The target is a bacterial Fis family transcriptional regulator.

Target sequence: MEQNISVNYPESLASSLKMNSSEFSNEMKNISLVKLYEIGRISSTLASKVLKITRLDFLDLLQKYKVSYFANGLESELENDFANA

Starting antibody Fv, with VH and VL each numbered sequentially: VH: DVQLQESGPSLVKPSQTLSLTCSVTGDSISSDSWSWIRKFPGNRLEYMGYVLSPGITFYNPSLKSRISITRDTSKNQYYLDLNSVTTEDTATYYCANRTGDYWGQGTLVTVSA VL: DIVLTQSPATLSVTPGNSVSLSCRASQSVIFLLHWYQQKSHESPRLLIKYAKYRMSGIPSRFSGSGSGTDFTLSINSVETEDFGMYFCQQSNTPNRTFGGGTKLEIK

Predicted complex (target, then binder):
């Protein structure tokens, strides 16, 4: 059984963003993993694994939040993924 | 063998919501990512949006206030809802997996008074 | 949005000759560019993924090249079953876009 970490936010914050609790929780997970990747604290491999998406899908997520992927070598990782597929 | 099939109305009146279902057989929808694409008269294709396996969605900005893509993993189906349609939404609608390996046959939806 | 411009809009060719179809992107899509064929009354068929990788079952006369903003689909010795529409599509951004298409027709 994997142990999970929870973080509390006021429901009024989610409401002010016109999100229900599930939408809010997913958005926070996306933003946090994308930012941790941007600042070099986690790899694209780990971020993708936690989100249960491919590295190519993670590229889409980075661009949704306007995070650059060139400086962190994601392009090379994608080329390697494709070559080894 | 993975197969996709679109279903829903072929005629929708302006201002109504267009609702389509994609039924998937041969694999679980939870193991892949799924998209809706449409083809207008005149051979123009538009990628409408997609949903990743954990439920994250991406929508074409031109549609984002009107479009919803949802799933029902117990029925192995995913859905398109497009609100407030106009005659400009007349198109052939396709469901496909995100990488384009599998496509439905397409369903023509006409928006007309 | 990334605009993909395909040229020519229509390409007339005698079977047996070779052709090249162009797709140009308004900004770099690195190698995340894909080619589809669509014949009348059929769904799109993925031919080439990631600029140059031919899908299983696609004849070797089809090949893709290019990166960044300038991409080419080549068909060596066109056969009669190759006539139809060809579209490029980029997946470098979440707002995936298609080119306007090239119609390949018999001369």
């Amino acid at each position: 059984m994997e142990q999970n970490i929870s973080v509390n936010y006021p429901e009024s914050l989610a409401s002010s963003l016109k999100m229900n609790s599930s939408e809010f929780s997913n958005e926070m997970k996306n933003i946090s993993l994308v930012k941790l990747y941007e600042i070099g604290r986690i790899s694209s491999t780990l971020a993708s694994k936690v989100l249960k998406i491919t590295r190519l899908d993670f590229l889409d997520l980075l661009q949704k939040y306007k995070v650059s992927y060139f400086a962190n070598g994601l392009e090379s990782e994608l080329e390697n993924d494709f070559a080894n597929a | 063998d993975v197969q996709l099939q679109e279903s829903g109305p072929s005629l929708v009146k302006p201002s109504q919501t267009l609702s389509l279902t994609c039924s998937v057989t041969g694999d679980s929808i939870s193991s892949d990512s799924w998209s809706w694409i449409r083809k207008f008269p005149g051979n123009r294709l538009e990628y409408m949006g997609y949903v990743l396996s954990p439920g994250i969605t991406f929508y074409n900005p031109s549609l984002k206030s009107r479009i919803s893509i949802t799933r029902d993993t117990s029925k192995n189906q995913y859905y398109l809802d497009l609100n407030s349609v106009t005659t400009e939404d007349t198109a052939t609608y396709y469901c496909a997996n995100r990488t384009g390996d599998y496509w439905g046959q397409g369903t023509l939806v006409t928006v007309s008074a | 949005d990334i605009v993909l411009t395909q040229s020519p809009a229509t390409l007339s060719v005698t079977p047996g000759n070779s052709v090249s179809l162009s797709c140009r992107a308004s900004q770099s899509v690195i190698f995340l560019l894909h080619w589809y064929q669509q014949k009348s009354h059929e769904s799109p068929r993925l031919l080439i993924k990631y600029a140059k990788y031919r899908m299983s079952g696609i004849p070797s006369r089809f090949s893709g090249s290019g990166s960044g903003t300038d991409f080419t689909l080549s068909i060596n010795s066109v056969e009669t079953e190759d006539f139809g529409m060809y579209f490029c599509q980029q997946s470098n951004t979440p707002n995936r876009t298609f080119g306007g298409g090239t119609k390949l027709e018999i001369k």

All structures and binding effects here are computed predictions, not experimental results.

## Variant 1

The edits are F to V at VH position 58 (CDR-H2), Y to W at VL 50 (CDR-L2) and R to I at VL 96 (CDR-L3). The parent sequence, here the starting design, has no dependable binding mode, so its contacts are unknown. The variant underperforms in silico and is equally hard to place.

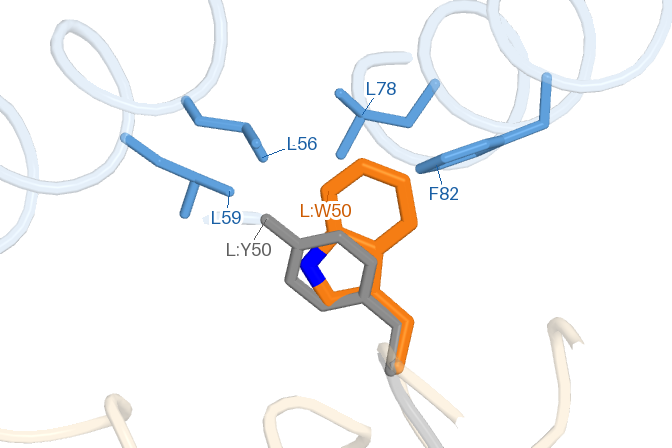
VL Y to W at 50 near target L56, L59, L78 and F82, with the old binder overlaid on the new pose (old side chain gray, new orange, target blue). Throughout, dashed lines are the polar contacts of just the one model drawn; some don't hold up in repeat predictions, and the text doesn't count them.

## Variant 2

R becomes Y at VH 98 (CDR-H3), F becomes P at VL 31 (CDR-L1), and T becomes I at VL 93 (CDR-L3), all without known contacts. The combination is expected to hurt. It removes a positive charge and an aromatic ring from two loops, but no reliable pose shows whether either matters.

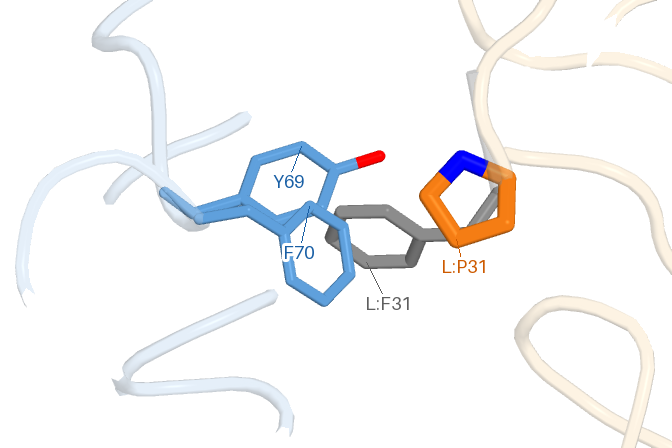
VL F to P at 31 near target Y69 and F70, with the old binder overlaid on the new pose.

## Variant 3

F to M at VH 58 accompanies P to N at VL 94 (CDR-L3), trading two rings with unknown partners for more flexible residues. The variant ranks about level with the parent sequence, and its placement stays uncertain.

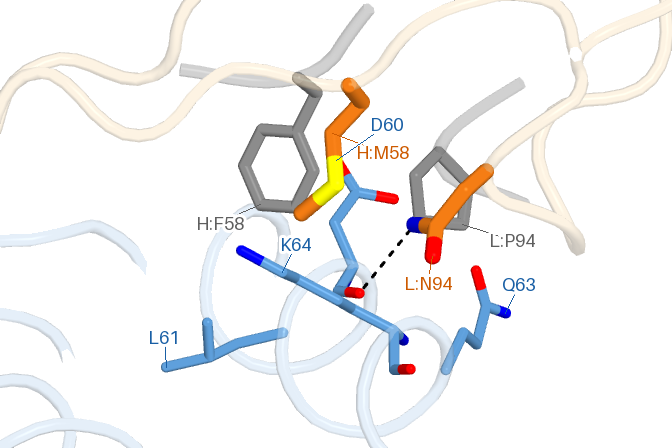
VL P to N at 94 and VH F to M at 58, with target D60, L61, Q63 and K64.

## Variant 4

S to F at VH 53 and P to L at VH 54 make CDR-H2 more hydrophobic, while Y to F at VL 50 removes a hydroxyl. The old contacts are undefined. These edits are expected to reduce affinity, and no clear interface emerges to explain why.

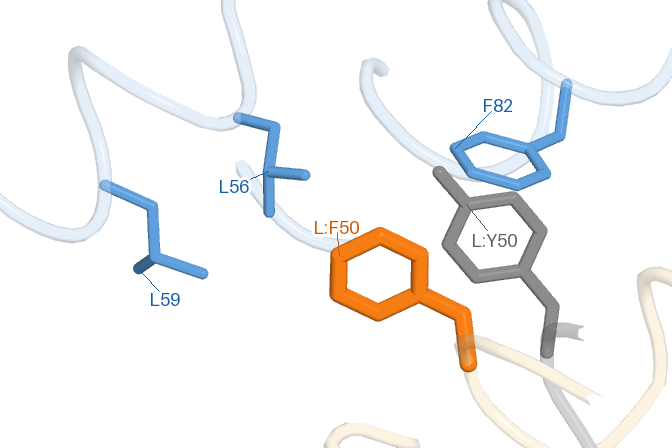
VL Y to F at 50, beside target L56, L59 and F82.

## Variant 5

VL takes I to L at position 30 (CDR-L1), Y to P at 53 (CDR-L2) and R to S at 96, none with an established partner. The variant ranks worse. Proline restricts the backbone and serine removes a charge, but the unresolved pose implicates neither.

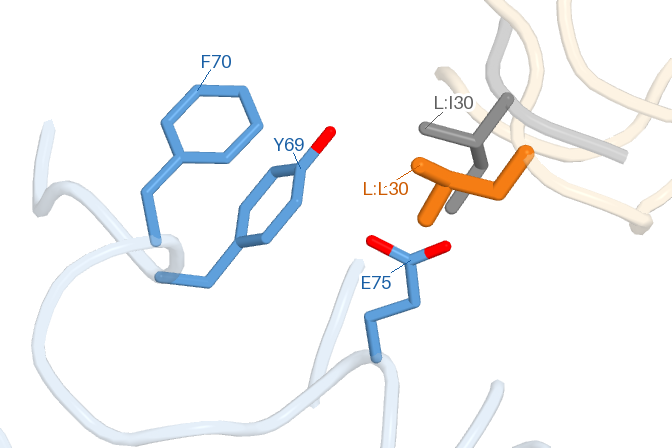
VL I to L at 30, near target Y69, F70 and E75.

## Variant 6

CDR-H2 residues with unknown contacts are trimmed: Y to F at VH 50, S to G at 53 and I to V at 56. Predicted binding is essentially unchanged, and the Fv still lacks a settled position.

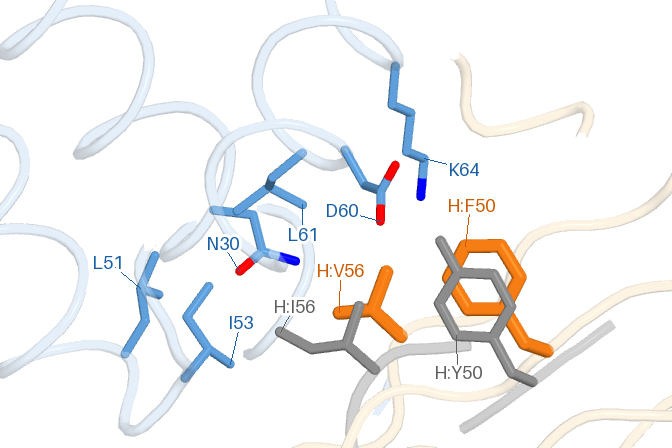
VH I to V at 56 and Y to F at 50, with target N30, I53, D60 and L61.

## Variant 7

P to H at VH 54 is paired with K to I at VL framework position 49. Neither old residue has a defined contact. The pair underperforms in silico, with no trustworthy structure to supply a reason.

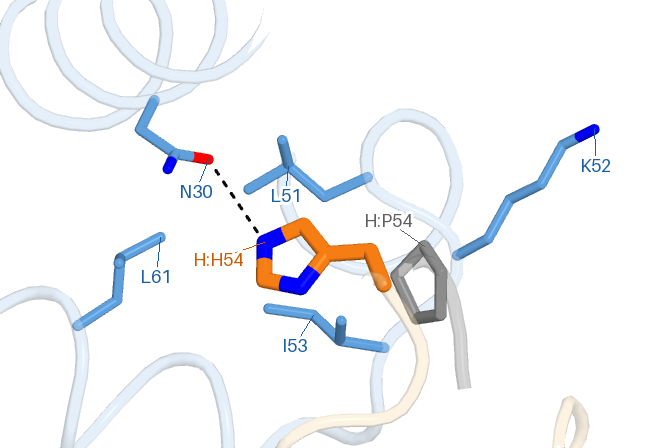
VH P to H at 54, near target N30, L51, K52 and I53.

## Variant 8

The edits are S to H at VH 53, K to A at VL 49 and Y to L at VL 53, again without known partners. They are expected neither to help nor to hurt appreciably, and docking remains ambiguous.

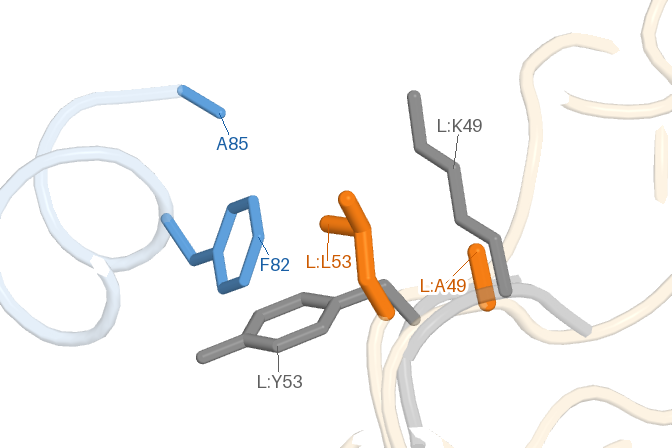
VL Y to L at 53 and K to A at 49, with target F82 and A85.

## Variant 9

P to L at VH 54 and Y to F at VL 50, both at unplaced residues, return without the VH 53 edit of variant 4. This version ranks worse and gains no reliable pose. The pair is therefore unfavorable even without the added phenylalanine at VH 53.

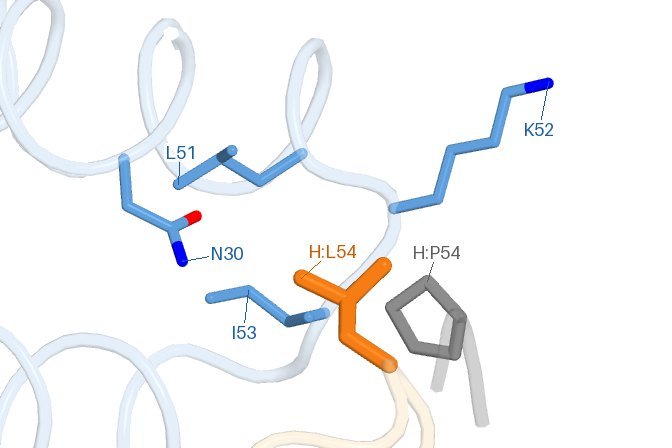
VH P to L at 54, near target N30, L51, K52 and I53.

## Variant 10

Beta-branched residues enter through F to I at VH 58, Y to I at VL 53 and S to T at VL 91 (CDR-L3). The old contacts are unknown. Affinity is expected to fall, for reasons the uncertain pose leaves open.

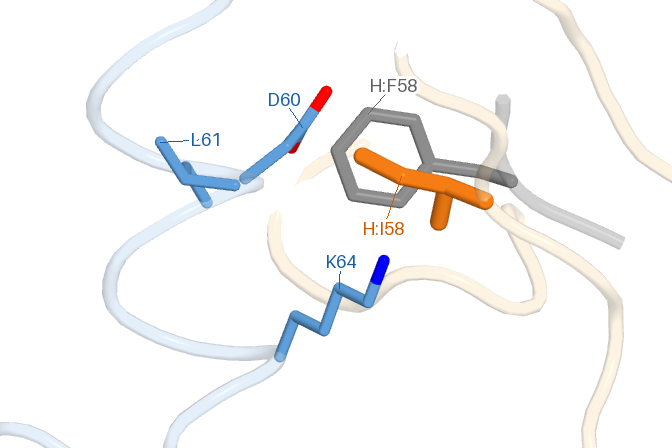
VH F to I at 58, beside target D60, L61 and K64.

## Variant 11

P to N at VH 54 joins S to D at VL 91 and N to L at VL 92, none with known contacts. The variant outperforms in silico and becomes the parent sequence.

A credible pose now appears. VH N54 hydrogen-bonds to the backbone of target L51 and rests against I53. VL L92 lies against target Y69 and makes a backbone hydrogen bond to Q63, while VL D91 only grazes target L56. A small amide may suit VH 54 better than the leucine or histidine tried earlier, though the credit could belong to any of these edits.

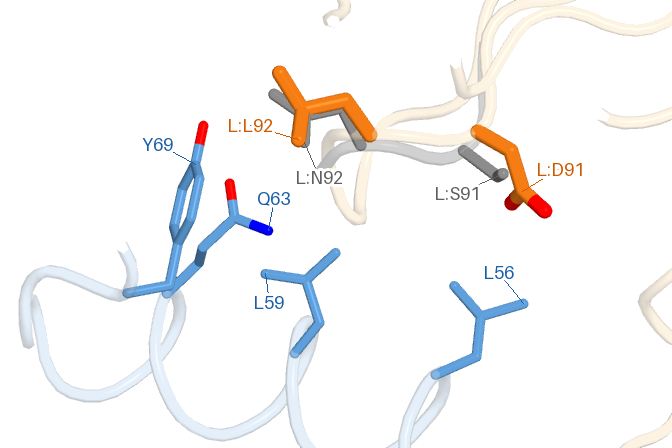
VL N to L at 92 and S to D at 91, with target L56, L59, Q63 and Y69.

## Variant 12

The edits are I to T at VH 56, I to K at VL 30 and L to F at VL 32. In the parent sequence, VH I56 skims target N30, L61 and K64, VL I30 meets target Y69 and E75, and VL L32 touches target F82. Together the edits are expected to enhance affinity, and all are carried forward.

VH T56 hydrogen-bonds to target N26 and N30, and VH N54 also bonds to that N30. VL K30 forms a salt bridge with target E75, which VL F31 now touches too. VL F32 spans target L56, L59, L78 and F82, while VL Y50 loses target L56. Each edit plausibly matches its surroundings: a hydroxyl beside amides, a cation beside an acid, and a ring in a hydrophobic patch.

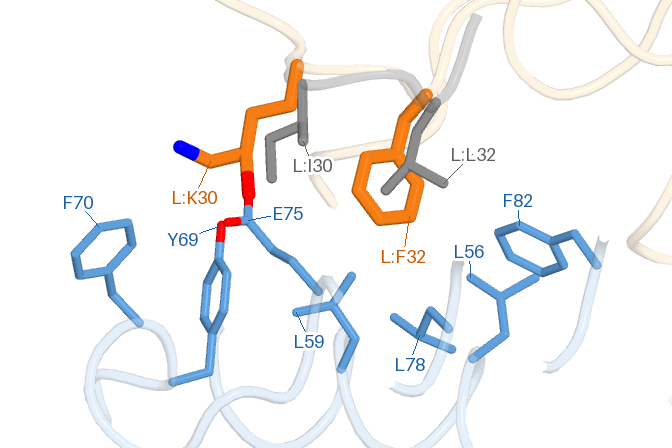
VL L to F at 32 and I to K at 30, with target L56, L59, E75, L78 and F82.

## Variant 13

T to G at VH 56 comes with F to V at VL 31 and L to F at VL 92. VH T56 bonds to target N26 and N30, VL F31 lies across target E75, E79 and F82, and the VL L92 backbone bonds to target Q63. The variant ranks far worse.

The pose becomes unreliable. Glycine cannot supply threonine's hydroxyl and valine covers less surface than phenylalanine, so either loss could contribute, as could the added bulk at VL 92.

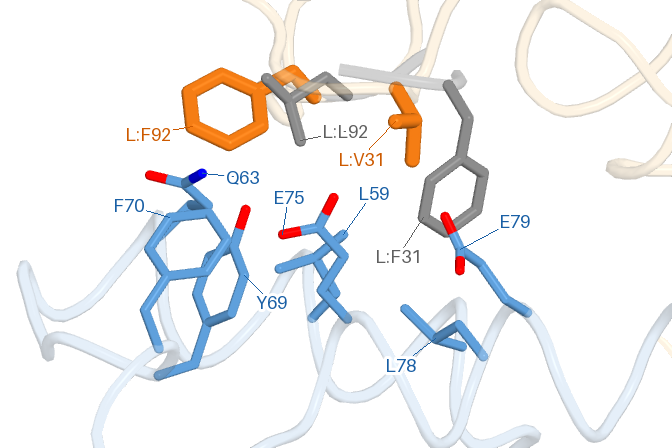
VL F to V at 31 and L to F at 92, with target Q63, Y69, E75 and E79.

## Variant 14

S becomes Y at VH 53, F becomes L at VL 31, and Y becomes S at VL 53. VH S53 bonds to the backbone of target K52, VL F31 covers target E75, E79 and F82, and VL Y53 touches target A83. A large reduction in affinity is expected.

No dependable pose survives. Tyrosine may crowd the serine's site, while both VL edits remove rings from the target's C-terminal helix.

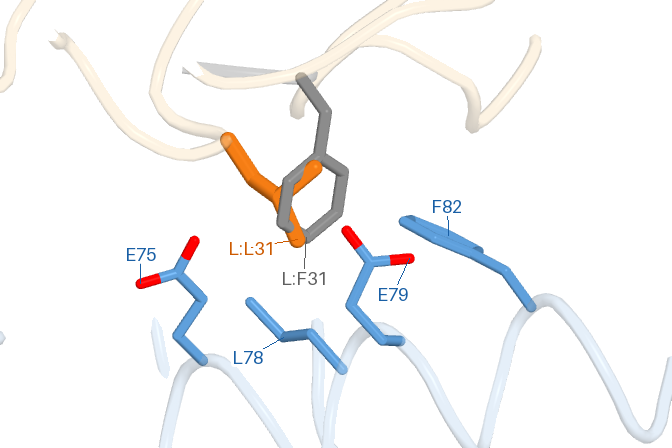
VL F to L at 31, against target E75, L78, E79 and F82.

## Variant 15

L to S at VH 52 (CDR-H2) and Y to D at VL 50 alter residues touching target D57 and F82, respectively. In silico, the variant underperforms by a wide margin.

Its placement is uncertain. Serine offers less packing surface, and aspartate may be costly to bury against target F82.

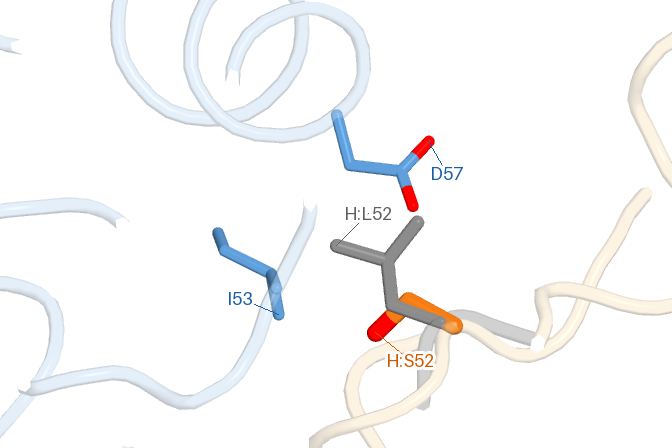
VH L to S at 52 near target I53 and D57, with the variant overlaid on the earlier design's pose.

## Variant 16

T to Q at VH 56 replaces the partner of target N26 and N30, and F to K at VL 31 replaces the ring over target E75, E79 and F82. The pair is expected to hurt greatly.

VH Q56 bonds only to target N30, and VH N54 switches from that residue to the target L51 backbone. VL K31 forms a salt bridge with target E79, and VH R98 gains a bond to the target L56 backbone, but VL F32 trades target F82 for E75. The new polar contacts apparently cannot repay the lost packing and hydrogen bonds.

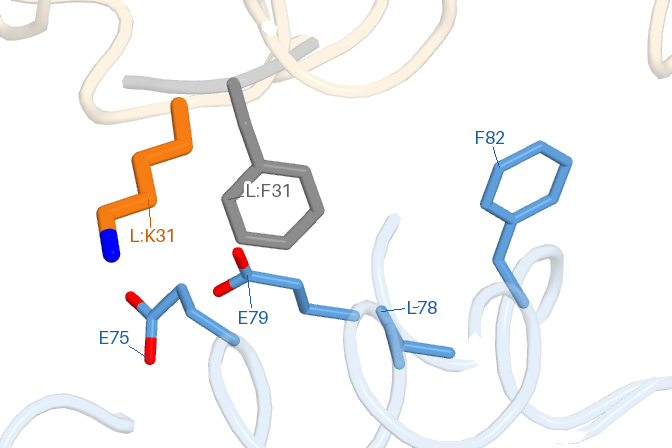
VL F to K at 31, with target E75, L78, E79 and F82.

## Variant 17

The edits are F to W at VH 58, Y to G at VL 50 and Y to F at VL 53. VH F58 sits against target D60, L61 and K64, VL Y50 against target F82, and VL Y53 against target A83. The variant ranks worse.

VH W58 holds no lasting contact, and VL G50 hardly reaches target F82. VL F53 spreads over target E79, F82 and A83, VL H34 and K49 meet target F82, and VL K52 pairs with target E79. These gains seem insufficient to offset the losses at VH 58 and VL 50.

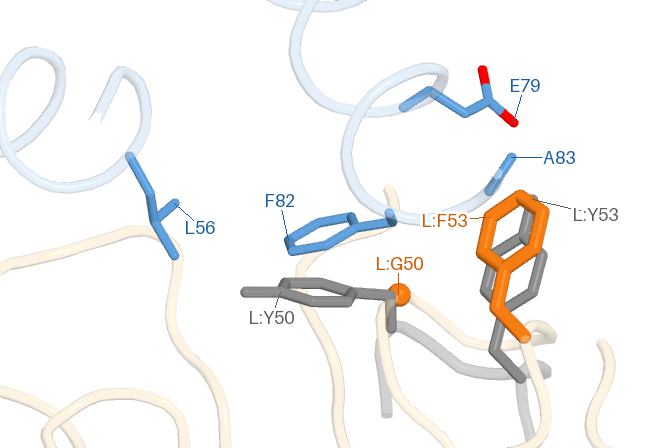
VL Y to F at 53 and Y to G at 50, with target L56, E79, F82 and A83.

## Variant 18

VL takes Y to N at position 50, which touches target F82, and R to K at 96, which forms a salt bridge with target D60. The variant outperforms the parent sequence in silico by a wide margin, and both edits are kept.

VL N50 and K96 retain those same contacts, so the contacts do not explain the gain. A compact, neutral residue at VL 50 might fit beside VL F32 without aspartate's charge or glycine's gap, but neither edit is tested alone.

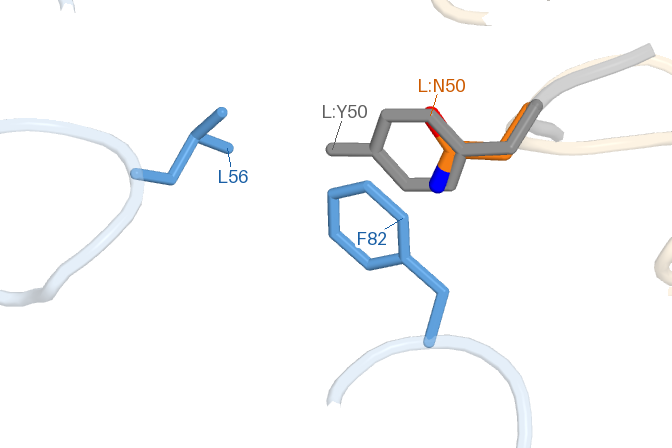
VL Y to N at 50, beside target L56 and F82.

## What the predictions favor

Variant 18 is the best design overall, ranking far better than the start with a confidently modelled interface. It carries VH N54 and T56, and VL K30, F32, N50, D91, L92 and K96.

Final sequence: VH: DVQLQESGPSLVKPSQTLSLTCSVTGDSISSDSWSWIRKFPGNRLEYMGYVLSNGTTFYNPSLKSRISITRDTSKNQYYLDLNSVTTEDTATYYCANRTGDYWGQGTLVTVSA VL: DIVLTQSPATLSVTPGNSVSLSCRASQSVKFFLHWYQQKSHESPRLLIKNAKYRMSGIPSRFSGSGSGTDFTLSINSVETEDFGMYFCQQDLTPNKTFGGGTKLEIK

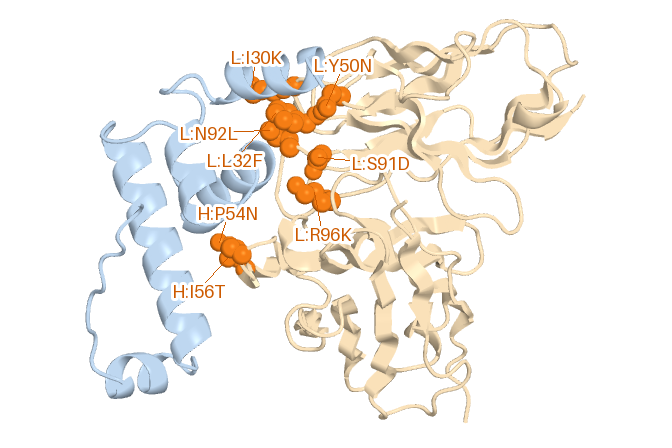
The whole final complex, with the target pale blue, the binder pale orange and side chains that differ from the start as orange spheres.

The predictions favor aromatic cover for the target's hydrophobic patch of L56, L59, L78 and F82, supplied by VL F31 and F32. VL N50 and Y53 also meet target F82, and VL K30 lies against target F70 and E75.

Target D57 and D60 call for positive charges and hydrogen-bond donors. VH R98 forms salt bridges with both and VL K96 with target D60, while VH S33 bonds to target D57 and VH Y50 to target D60. Nonpolar VH L52 and F58 and VL P94 pack around them, and the VL L92 backbone bonds to target Q63. Target N26, N30 and the K52 backbone suit short polar side chains, as at VH S53, N54 and T56.

Because every variant combines edits, the cautions are provisional. The predictions argue against replacing VL F31, shrinking VH L52, enlarging VH F58, removing the charge at VL 96 or VH 98, exchanging VH T56 for glycine or glutamine, and placing aspartate or glycine at VL 50.